Design review of an antibody Fv against the exodeoxyribonuclease 7 small subunit

The binder covered a mostly helical surface on the exodeoxyribonuclease 7 small subunit from Microbacteriaceae, where a tryptophan and several aliphatic side chains lay among glutamates and arginines. All structures and binding outcomes described here were computed, not measured.

Target sequence: MASTPSTSRVSPGDAPTAGASTAGVSELSYEQARDELIRVVNDLEQGSSTLEQSLALWERGEALARRCEEWLIGAKARLDAARSASLSAANPGA

Starting Fv: VH: EVQLVQSGAEVKKPGSSVKVSCKASGYTFSVHFMHWVRQAPGQGLEWIGYILPVIDRTKYAQKFQGRVTLTSDKSTSTAYMELSSLRSEDTAVYYCARLVSRNLVYDVWGQGTTVTVSS VL: DIQMTQSPSSLSASVGDRVTITCRASEHIHNRLSWYQQKPGKVPKLLIYNADSLEEGVPSRFSGSGSGTDFTLTISSLQPEDVATYYCQHSLRFPFTFGQGTRLEIK

Computed backbone of the complex, before any changes:
């Protein structure tokens, strides 16, 4: 069977990443995603993986990086919301 | 449009430091490796190191270890390269370049920052 | 570190000539090789990735071939605007080192 995988020409940046190499990333905590991302980058720096494993590691690394970014954006949003709530509590009725 | 815009030319004395900025726009800055490459007059391209901003992960070429520091400011989407203990051999154009992880290529380059180290 | 060696260091050719530039890696890098063009006074521009894949917007007279340790960039019919220095670069593992460059001129 000749199968050319349907490849997205999605540019980097906000492109979604999906597939077997990204299984479970969406469920990771910040610390879990960061620690795994460090391991993935270490493996890529060593170059000891097969070509297929290396390509999968690059794909998983991107997903882990976006997961870390999601957490950091979410943490900032929660801090901003806490500041707003504190100001509202100090001035009830606003 | 993805752009990388670098700070202007610098003239420095031996023994001093230089800090070059690279402001990114048009993509999610924090999740892509930012690489730094230099080119001395009449010479080829030389890799300096990278930063992955989301976790502040850096790696430097052995030649620059101890003299280079790569940093980033995610709130301004800006990467920085600081090179200390400058010598005349550090006279070069310094580039930032974004690594595209899917193809492992530098698809966007900054315009370059000329650093001249003169005694 | 993986060493990338280009050959020749420079060459002159006539408009319309077929030009080949080679790049040799110090160890097996599969197809993890890219080619860049740098015109005088300009930033490098990507031509070829994954050894033989043409970047969007690059003229079809450019092609790449090879795998393992030996790679070739070919210009099928040299044009005046192809005057530049050409660099290969591997992307197997960090650091992604460059070849020393090949300067191409029109005679």
């Amino acid at each position: 069977m000749a199968s050319t995988p349907s490849t997205s020409r999605v540019s980097p940046g906000d492109a979604p990443t999906a597939g077997a190499s990204t299984a479970g990333v969406s469920e990771l905590s910040y610390e879990q995603a960061r620690d795994e991302l460090i391991r993935v980058v270490n493996d890529l720096e060593q170059g000891s993986s097969t070509l297929e494993q290396s390509l999968a590691l690059w794909e998983r690394g991107e997903a882990l990086a976006r997961r870390c970014e999601e957490w950091l954006i979410g943490a900032k949003a929660r801090l901003d919301a806490a500041r707003s709530a504190s100001l509202s509590a100090a001035n009830p009725g606003a | 449009e993805v752009q990388l815009v670098q700070s202007g030319a610098e003239v420095k004395k031996p023994g001093s430091s230089v800090k070059v900025s690279c402001k990114a726009s048009g993509y999610t800055f924090s999740v892509h490796f930012m690489h730094w490459v230099r080119q001395a007059p009449g010479q080829g391209l030389e890799w300096i190191g990278y930063i992955l901003p989301v976790i502040d992960r850096t790696k430097y070429a052995q030649k620059f270890q101890g003299r280079v520091t790569l940093t980033s400011d995610k709130s301004t989407s800006t990467a920085y390269m600081e090179l200390s203990s400058l010598r005349s051999e550090d006279t070069a154009v310094y580039y930032c370049a974004r690594l595209v992880s899917r193809n492992l290529v530098y698809d966007v380059w900054g315009q370059g920052t000329t650093v001249t180290v003169s005694s | 570190d993986i060493q990338m060696t280009q050959s020749p260091s420079s060459l002159s050719a006539s408009v319309g000539d077929r030009v080949t530039i080679t790049c040799r890696a110090s160890e097996h890098i599969h197809n993890r090789l890219s080619w860049y063009q740098q015109k005088p006074g300009k930033v490098p521009k990507l031509l070829i990735y994954n050894a033989d894949s043409l970047e969007e917007g690059v003229p079809s007279r450019f092609s790449g071939s090879g795998s393992g340790t030996d790679f070739t960039l070919t210009i099928s019919s040299l044009q005046p605007e192809d005057v530049a220095t050409y660099y290969c670069q591997h992307s197997l593992r960090f650091p992604f080192t460059f070849g020393q460059g090949t300067r191409l001129e029109i005679k």

Numbering runs sequentially along each chain rather than by an antibody scheme. Binder residues are marked heavy-chain or light-chain, and unmarked numbered residues belong to the target. Each trial modified the reference, the best design so far, which at first was the starting Fv.

1. Heavy-chain S30G and I55V shortened a CDR-H1 serine hydrogen-bonded to the target's Glu69 and a CDR-H2 isoleucine resting against Arg34 and Leu37. The pair was predicted to be tolerated, and the reference stayed. Valine kept the packing while glycine only grazed Glu69, suggesting that the hydrogen bond was dispensable.

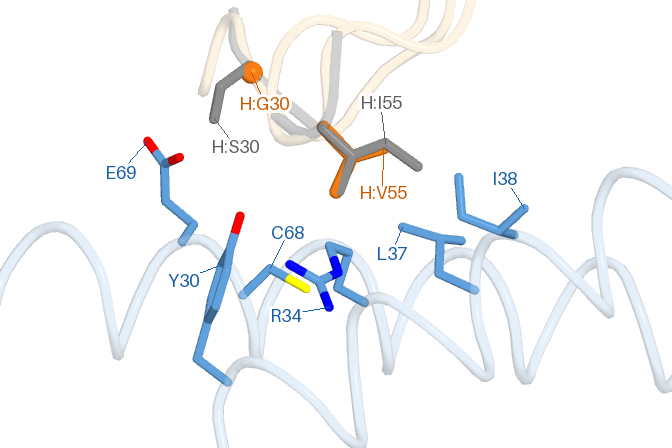
Heavy-chain S30G and I55V near target Arg34, Leu37 and Glu69, with old side chains gray, new ones orange and target residues blue. In every panel, a dashed line is a polar contact in that particular model; only those that persist from model to model count as bonds in the text.

2. Heavy-chain F33Q and Y50F replaced a phenylalanine lying against Val41 and Trp58 and a tyrosine hydrogen-bonded to Glu45. The variant underperformed in silico. Glutamine retained only Trp58, and the new phenylalanine, lacking a hydroxyl, lost the Glu45 bond and merely brushed Val41. Either loss could have been responsible.

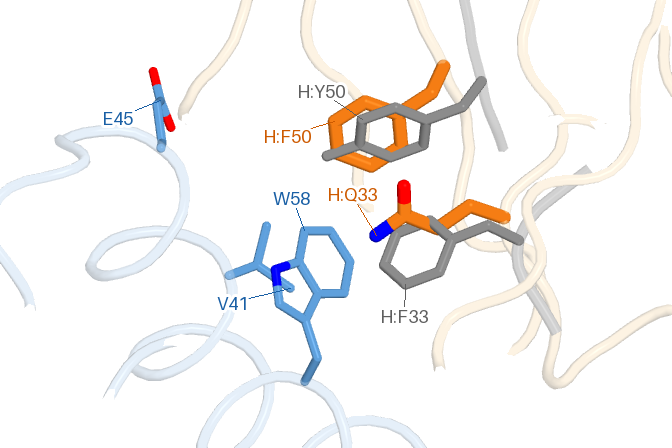
Heavy-chain F33Q and Y50F with target Val41, Glu45 and Trp58.

3. Light-chain F94L exchanged a CDR-L3 ring that contacted Glu45 and Trp58. Predicted binding was essentially unchanged, as was the reference. Leucine kept those neighbors and formed a main-chain hydrogen bond with the Leu44 backbone, so an aromatic ring appeared unnecessary here.

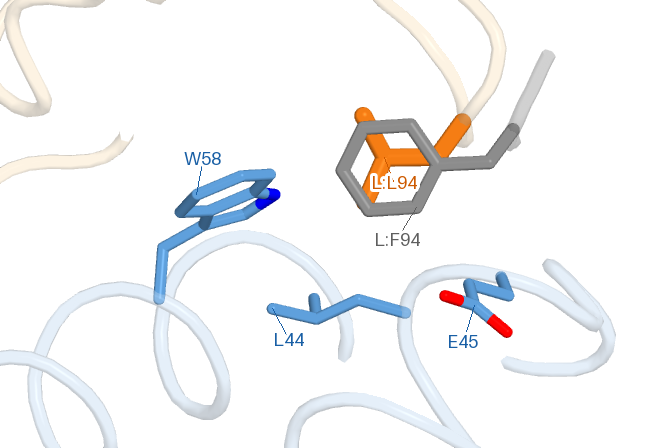
Light-chain F94L beside target Leu44, Glu45 and Trp58.

4. Heavy-chain S101L replaced a CDR-H3 serine that touched Trp58 and hydrogen-bonded to Glu62. The result was level with the reference by the score and was not kept. Leucine lay against both residues, its packing perhaps making up for the missing hydroxyl.

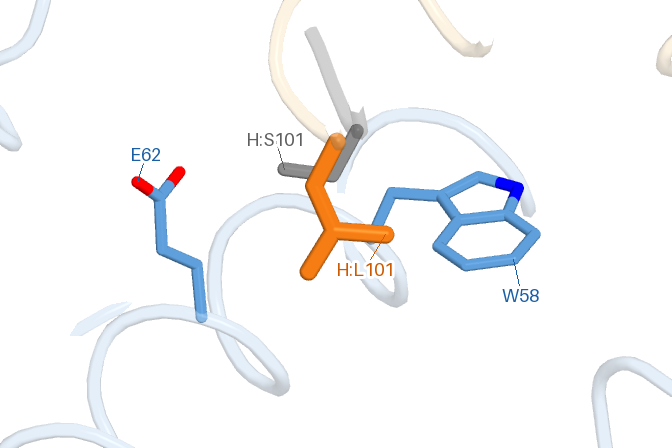
Heavy-chain S101L with target Trp58 and Glu62.

5. Heavy-chain T28D put a negative charge where threonine had scarcely reached Arg66 and Glu69. It was predicted to be tolerated, without displacing the reference. Aspartate formed a salt bridge with Arg66 but sat near the like-charged Glu69, so attraction and repulsion may have cancelled. Heavy-chain Arg57 also lost contact with Val41.

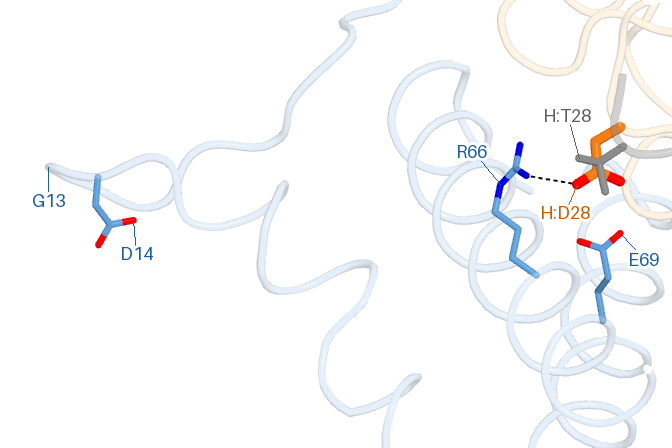
Heavy-chain T28D near target Arg66 and Glu69.

6. Light-chain R32Y replaced a CDR-L1 arginine that leaned on Leu51. This was predicted to diminish binding. Tyrosine still met Leu51, so the contacts did not explain the decline, although a rigid ring may have fitted less easily than a flexible chain.

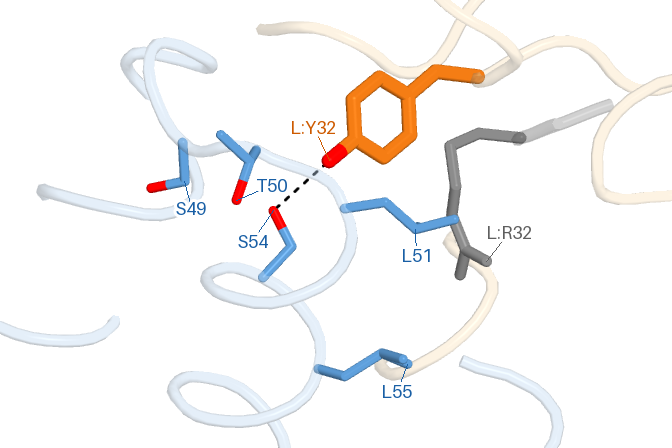
Light-chain R32Y beside target Leu51, Ser54 and Leu55.

7. Light-chain R32W and R93N removed the arginine against Leu51 and another against Gln46 and Gly47. The variant was expected to be a far weaker binder. It could not be placed reliably on the target, leaving its contacts unknown. Tryptophan's bulk was a plausible cause, but the replacements were not tested separately.

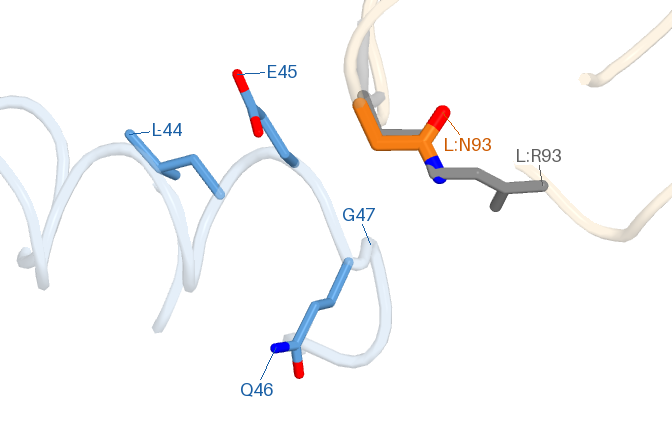
Light-chain R93N with target Gln46 and Gly47.

8. Heavy-chain T28L and L104F enlarged the threonine at the fringe of Arg66 and Glu69 and a CDR-H3 leucine touching Trp58. The design roughly matched the reference in silico and was set aside. The new leucine reached Glu69, and phenylalanine covered Leu55 as well as Trp58, but the added packing brought no evident net gain.

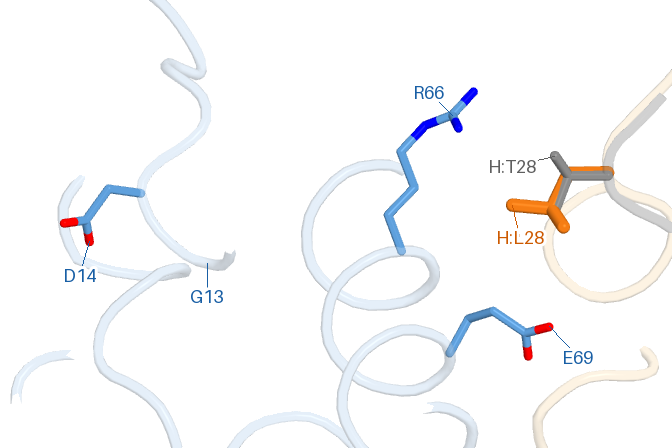
Heavy-chain T28L near target Arg66 and Glu69.

9. Heavy-chain V54P replaced a CDR-H2 valine nestled against Ala65, Cys68 and Glu69. It was predicted to be severely damaging. Proline reached only Ala65, and heavy-chain Val31 lost Glu69. The ring probably filled this patch poorly and may have constrained the loop's backbone.

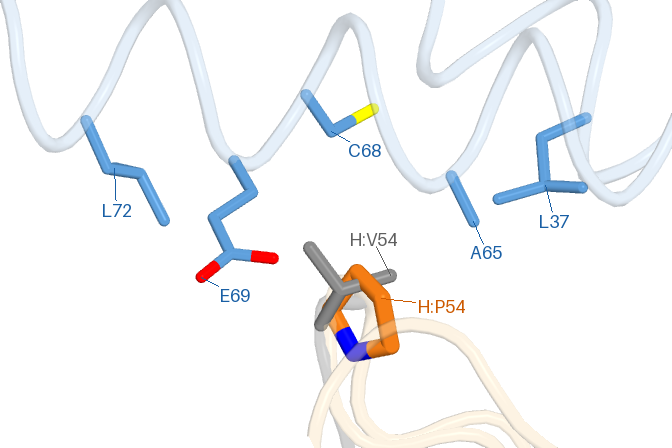
Heavy-chain V54P facing target Ala65, Cys68 and Glu69.

10. Heavy-chain V31D and L99N introduced polar groups in place of a valine against Ala65, Arg66 and Glu69 and a leucine against Trp58. By the score the variant was far inferior, and no dependable binding geometry emerged. A carboxylate near Glu69 or lost hydrophobic cover of Trp58 might each have contributed.

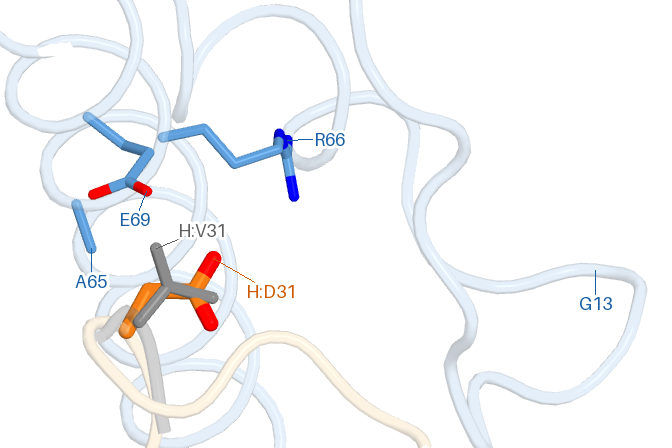
Heavy-chain V31D with target Ala65, Arg66 and Glu69.

11. Heavy-chain V31W enlarged that same valine beside Ala65, Arg66 and Glu69. The design underperformed by a wide margin in silico. Tryptophan touched Glu62 and Ala65 instead, and light-chain Phe96 lost Trp58, suggesting that the indole was too large for the valine's site.

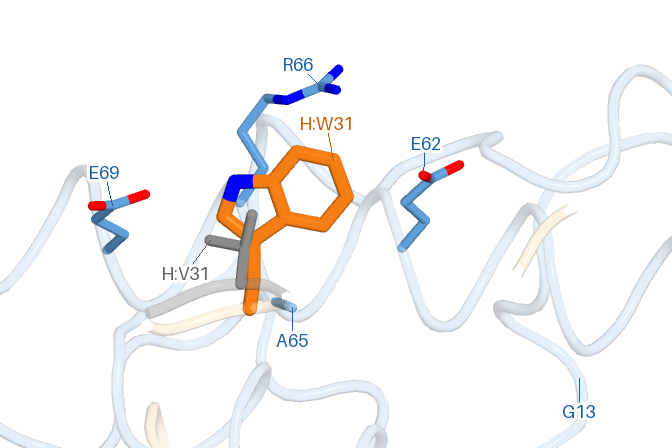
Heavy-chain V31W among target Glu62, Ala65, Arg66 and Glu69.

12. Heavy-chain L99K and light-chain F94V changed a leucine on Trp58 and a phenylalanine on Glu45 and Trp58. Together they were predicted to be tolerated, but were not adopted. Lysine kept Trp58, probably through its methylene groups, while valine left it but touched Glu45 and bonded to it backbone to backbone. Heavy-chain Tyr50 gained packing with Glu45, and light-chain Leu92 with Gly47. These gains may have offset the contacts lost by light-chain His30, Arg93 and Phe96 with the target's Leu51, Gly47 and Trp58, respectively.

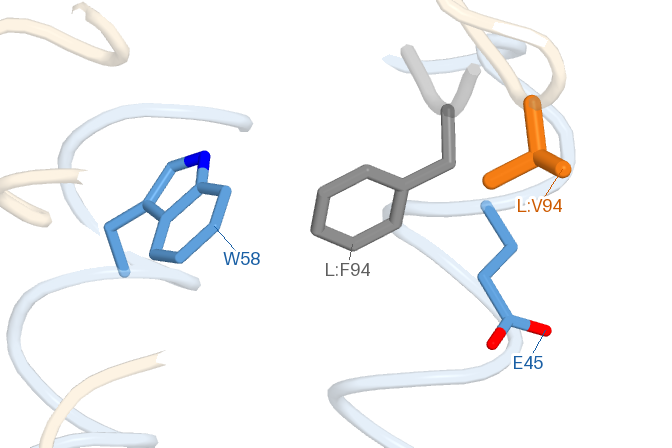
Light-chain F94V beside target Glu45 and Trp58.

13. Heavy-chain L104R gave a positive charge to the position where leucine touched Trp58. The variant was superior by the score and became the reference. Arginine also lay against Trp58, so the contacts alone did not explain the gain. A cation–π interaction or attraction to the acidic target was possible.

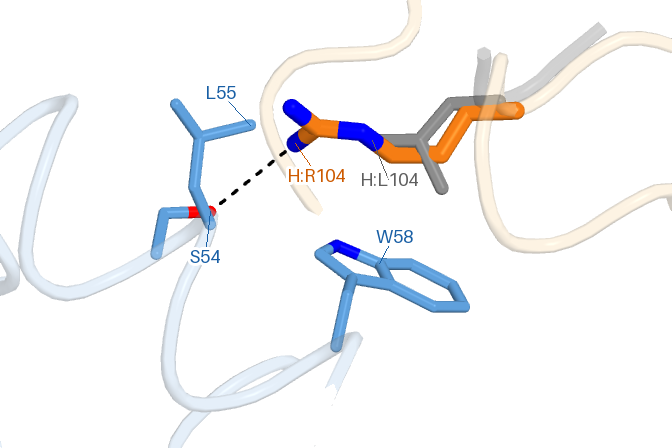
Heavy-chain L104R with target Ser54, Leu55 and Trp58.

14. Heavy-chain Y50K and V54I replaced the tyrosine bonded to Glu45 and the valine against Ala65, Cys68 and Glu69. The pair was predicted to boost binding and was carried forward. Lysine lay along Glu45 and formed a salt bridge, isoleucine kept valine's partners, and heavy-chain Ile55 traded Arg34 for Ile38. Charge pairing, fuller packing or both could have helped.

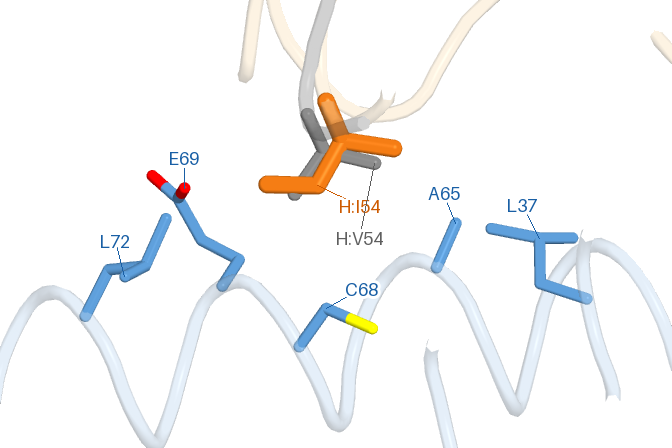
Heavy-chain V54I facing target Ala65, Cys68 and Glu69.

15. Heavy-chain I54N put an amide where the new isoleucine met Ala65, Cys68 and Glu69. Predicted binding diminished sharply. Asparagine abandoned that patch for Leu37, and heavy-chain Ser101 lost its bond to Glu62. As with proline, failure to fill the patch seemed the likely cause.

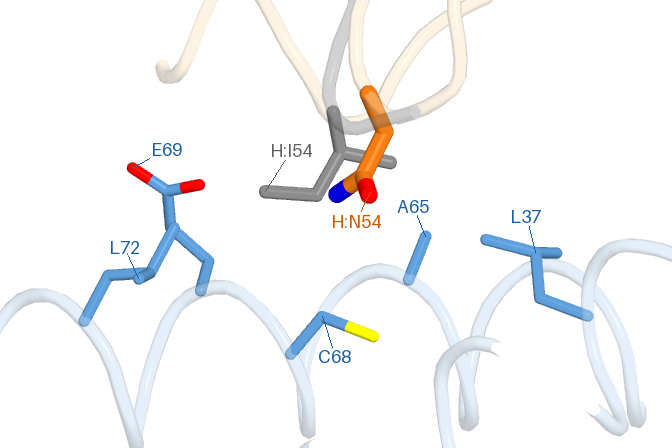
Heavy-chain I54N among target Leu37, Ala65, Cys68 and Glu69.

16. Light-chain R32Q replaced the arginine on Leu51 with a shorter, neutral residue. It outperformed the reference in silico and took its place. Glutamine maintained the Leu51 contact, and light-chain Phe94 gained packing with Leu44. An uncharged, flexible chain may have suited this nonpolar neighbor better than either a charge or a ring.

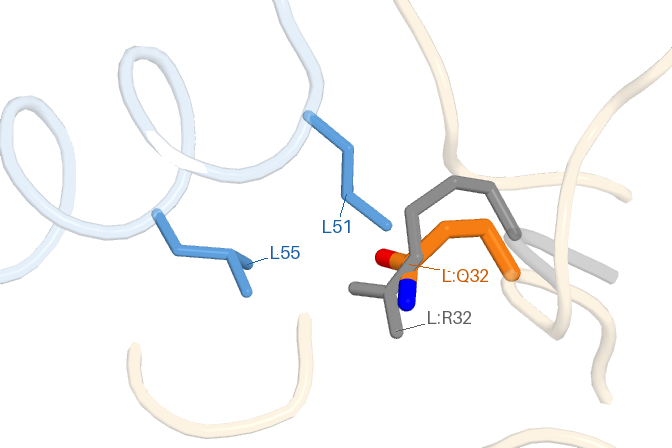
Light-chain R32Q beside target Leu51 and Leu55.

17. Heavy-chain R104Y substituted a phenol ring for the arginine against Trp58. This was expected to be a much weaker binder. Tyrosine touched and hydrogen-bonded to Trp58, but the Fv shifted: heavy-chain Ile55 lost Ile38, heavy-chain Ser101 its Glu62 bond, and light-chain Phe94 its Leu44 contact. The new bond apparently could not repay those losses.

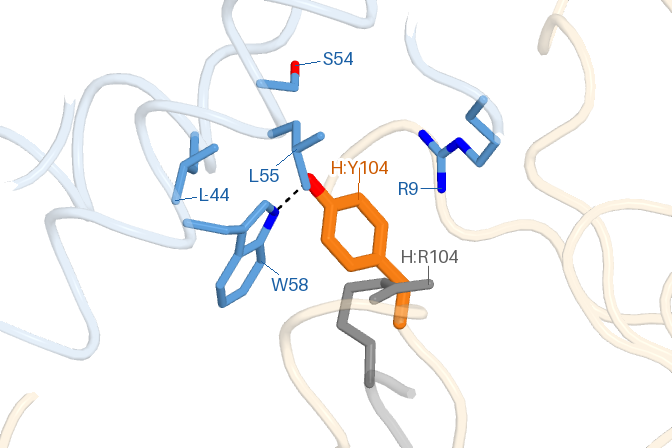
Heavy-chain R104Y with target Leu44, Leu55 and Trp58.

18. Heavy-chain S101A removed the hydroxyl from the serine that touched Trp58 and bonded to Glu62. The replacement was predicted to be tolerated, and the reference stood. Alanine contacted both residues, as leucine had, implying that the hydrogen bond contributed little.

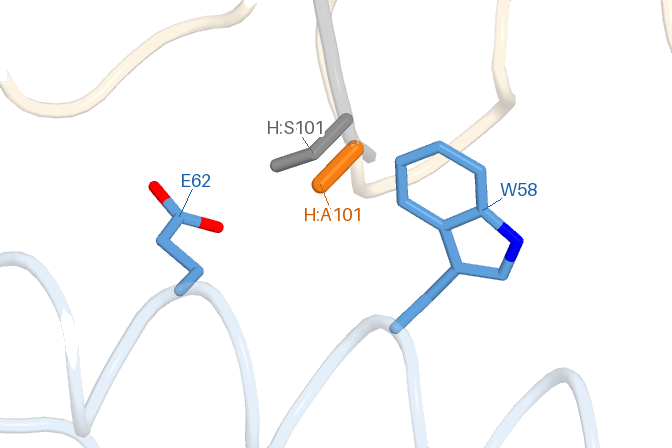
Heavy-chain S101A near target Trp58 and Glu62.

The best design came from trial 16 and carried heavy-chain Y50K, V54I and L104R with light-chain R32Q. It was far superior to the start by the score, and its interface was modelled with confidence.

Final Fv: VH: EVQLVQSGAEVKKPGSSVKVSCKASGYTFSVHFMHWVRQAPGQGLEWIGKILPIIDRTKYAQKFQGRVTLTSDKSTSTAYMELSSLRSEDTAVYYCARLVSRNRVYDVWGQGTTVTVSS VL: DIQMTQSPSSLSASVGDRVTITCRASEHIHNQLSWYQQKPGKVPKLLIYNADSLEEGVPSRFSGSGSGTDFTLTISSLQPEDVATYYCQHSLRFPFTFGQGTRLEIK

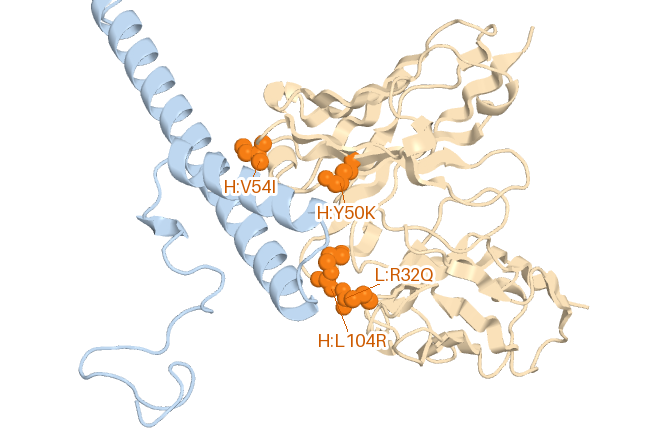
The final complex, with the target pale blue, the binder pale orange and side chains differing from the start as orange spheres.

The predictions favored branched aliphatic residues against the target helix around Ala65 and Glu69: valine at heavy-chain 31, and isoleucine or valine at heavy-chain 54. Trp58 was enclosed by heavy-chain Phe33, Leu99, Ser101 and Arg104 and light-chain Phe94 and Phe96, with arginine the best choice tried at heavy-chain 104. Glu45 was met by the basic heavy-chain Lys50, Arg57 and Lys59, although Y50K was only tested alongside V54I. Heavy-chain Leu52 and Ile55 gave nonpolar cover to the target's Leu37, and glutamine was preferred at light-chain 32, beside Leu51. Heavy-chain 28, 30 and 101 and light-chain 94 accepted changes without gain.

The predictions disfavored tryptophan at heavy-chain 31, proline or asparagine at heavy-chain 54, and tyrosine at heavy-chain 104 or light-chain 32. They also argued against heavy-chain F33Q with Y50F, heavy-chain V31D with L99N, and light-chain R32W with R93N, each judged only as a pair.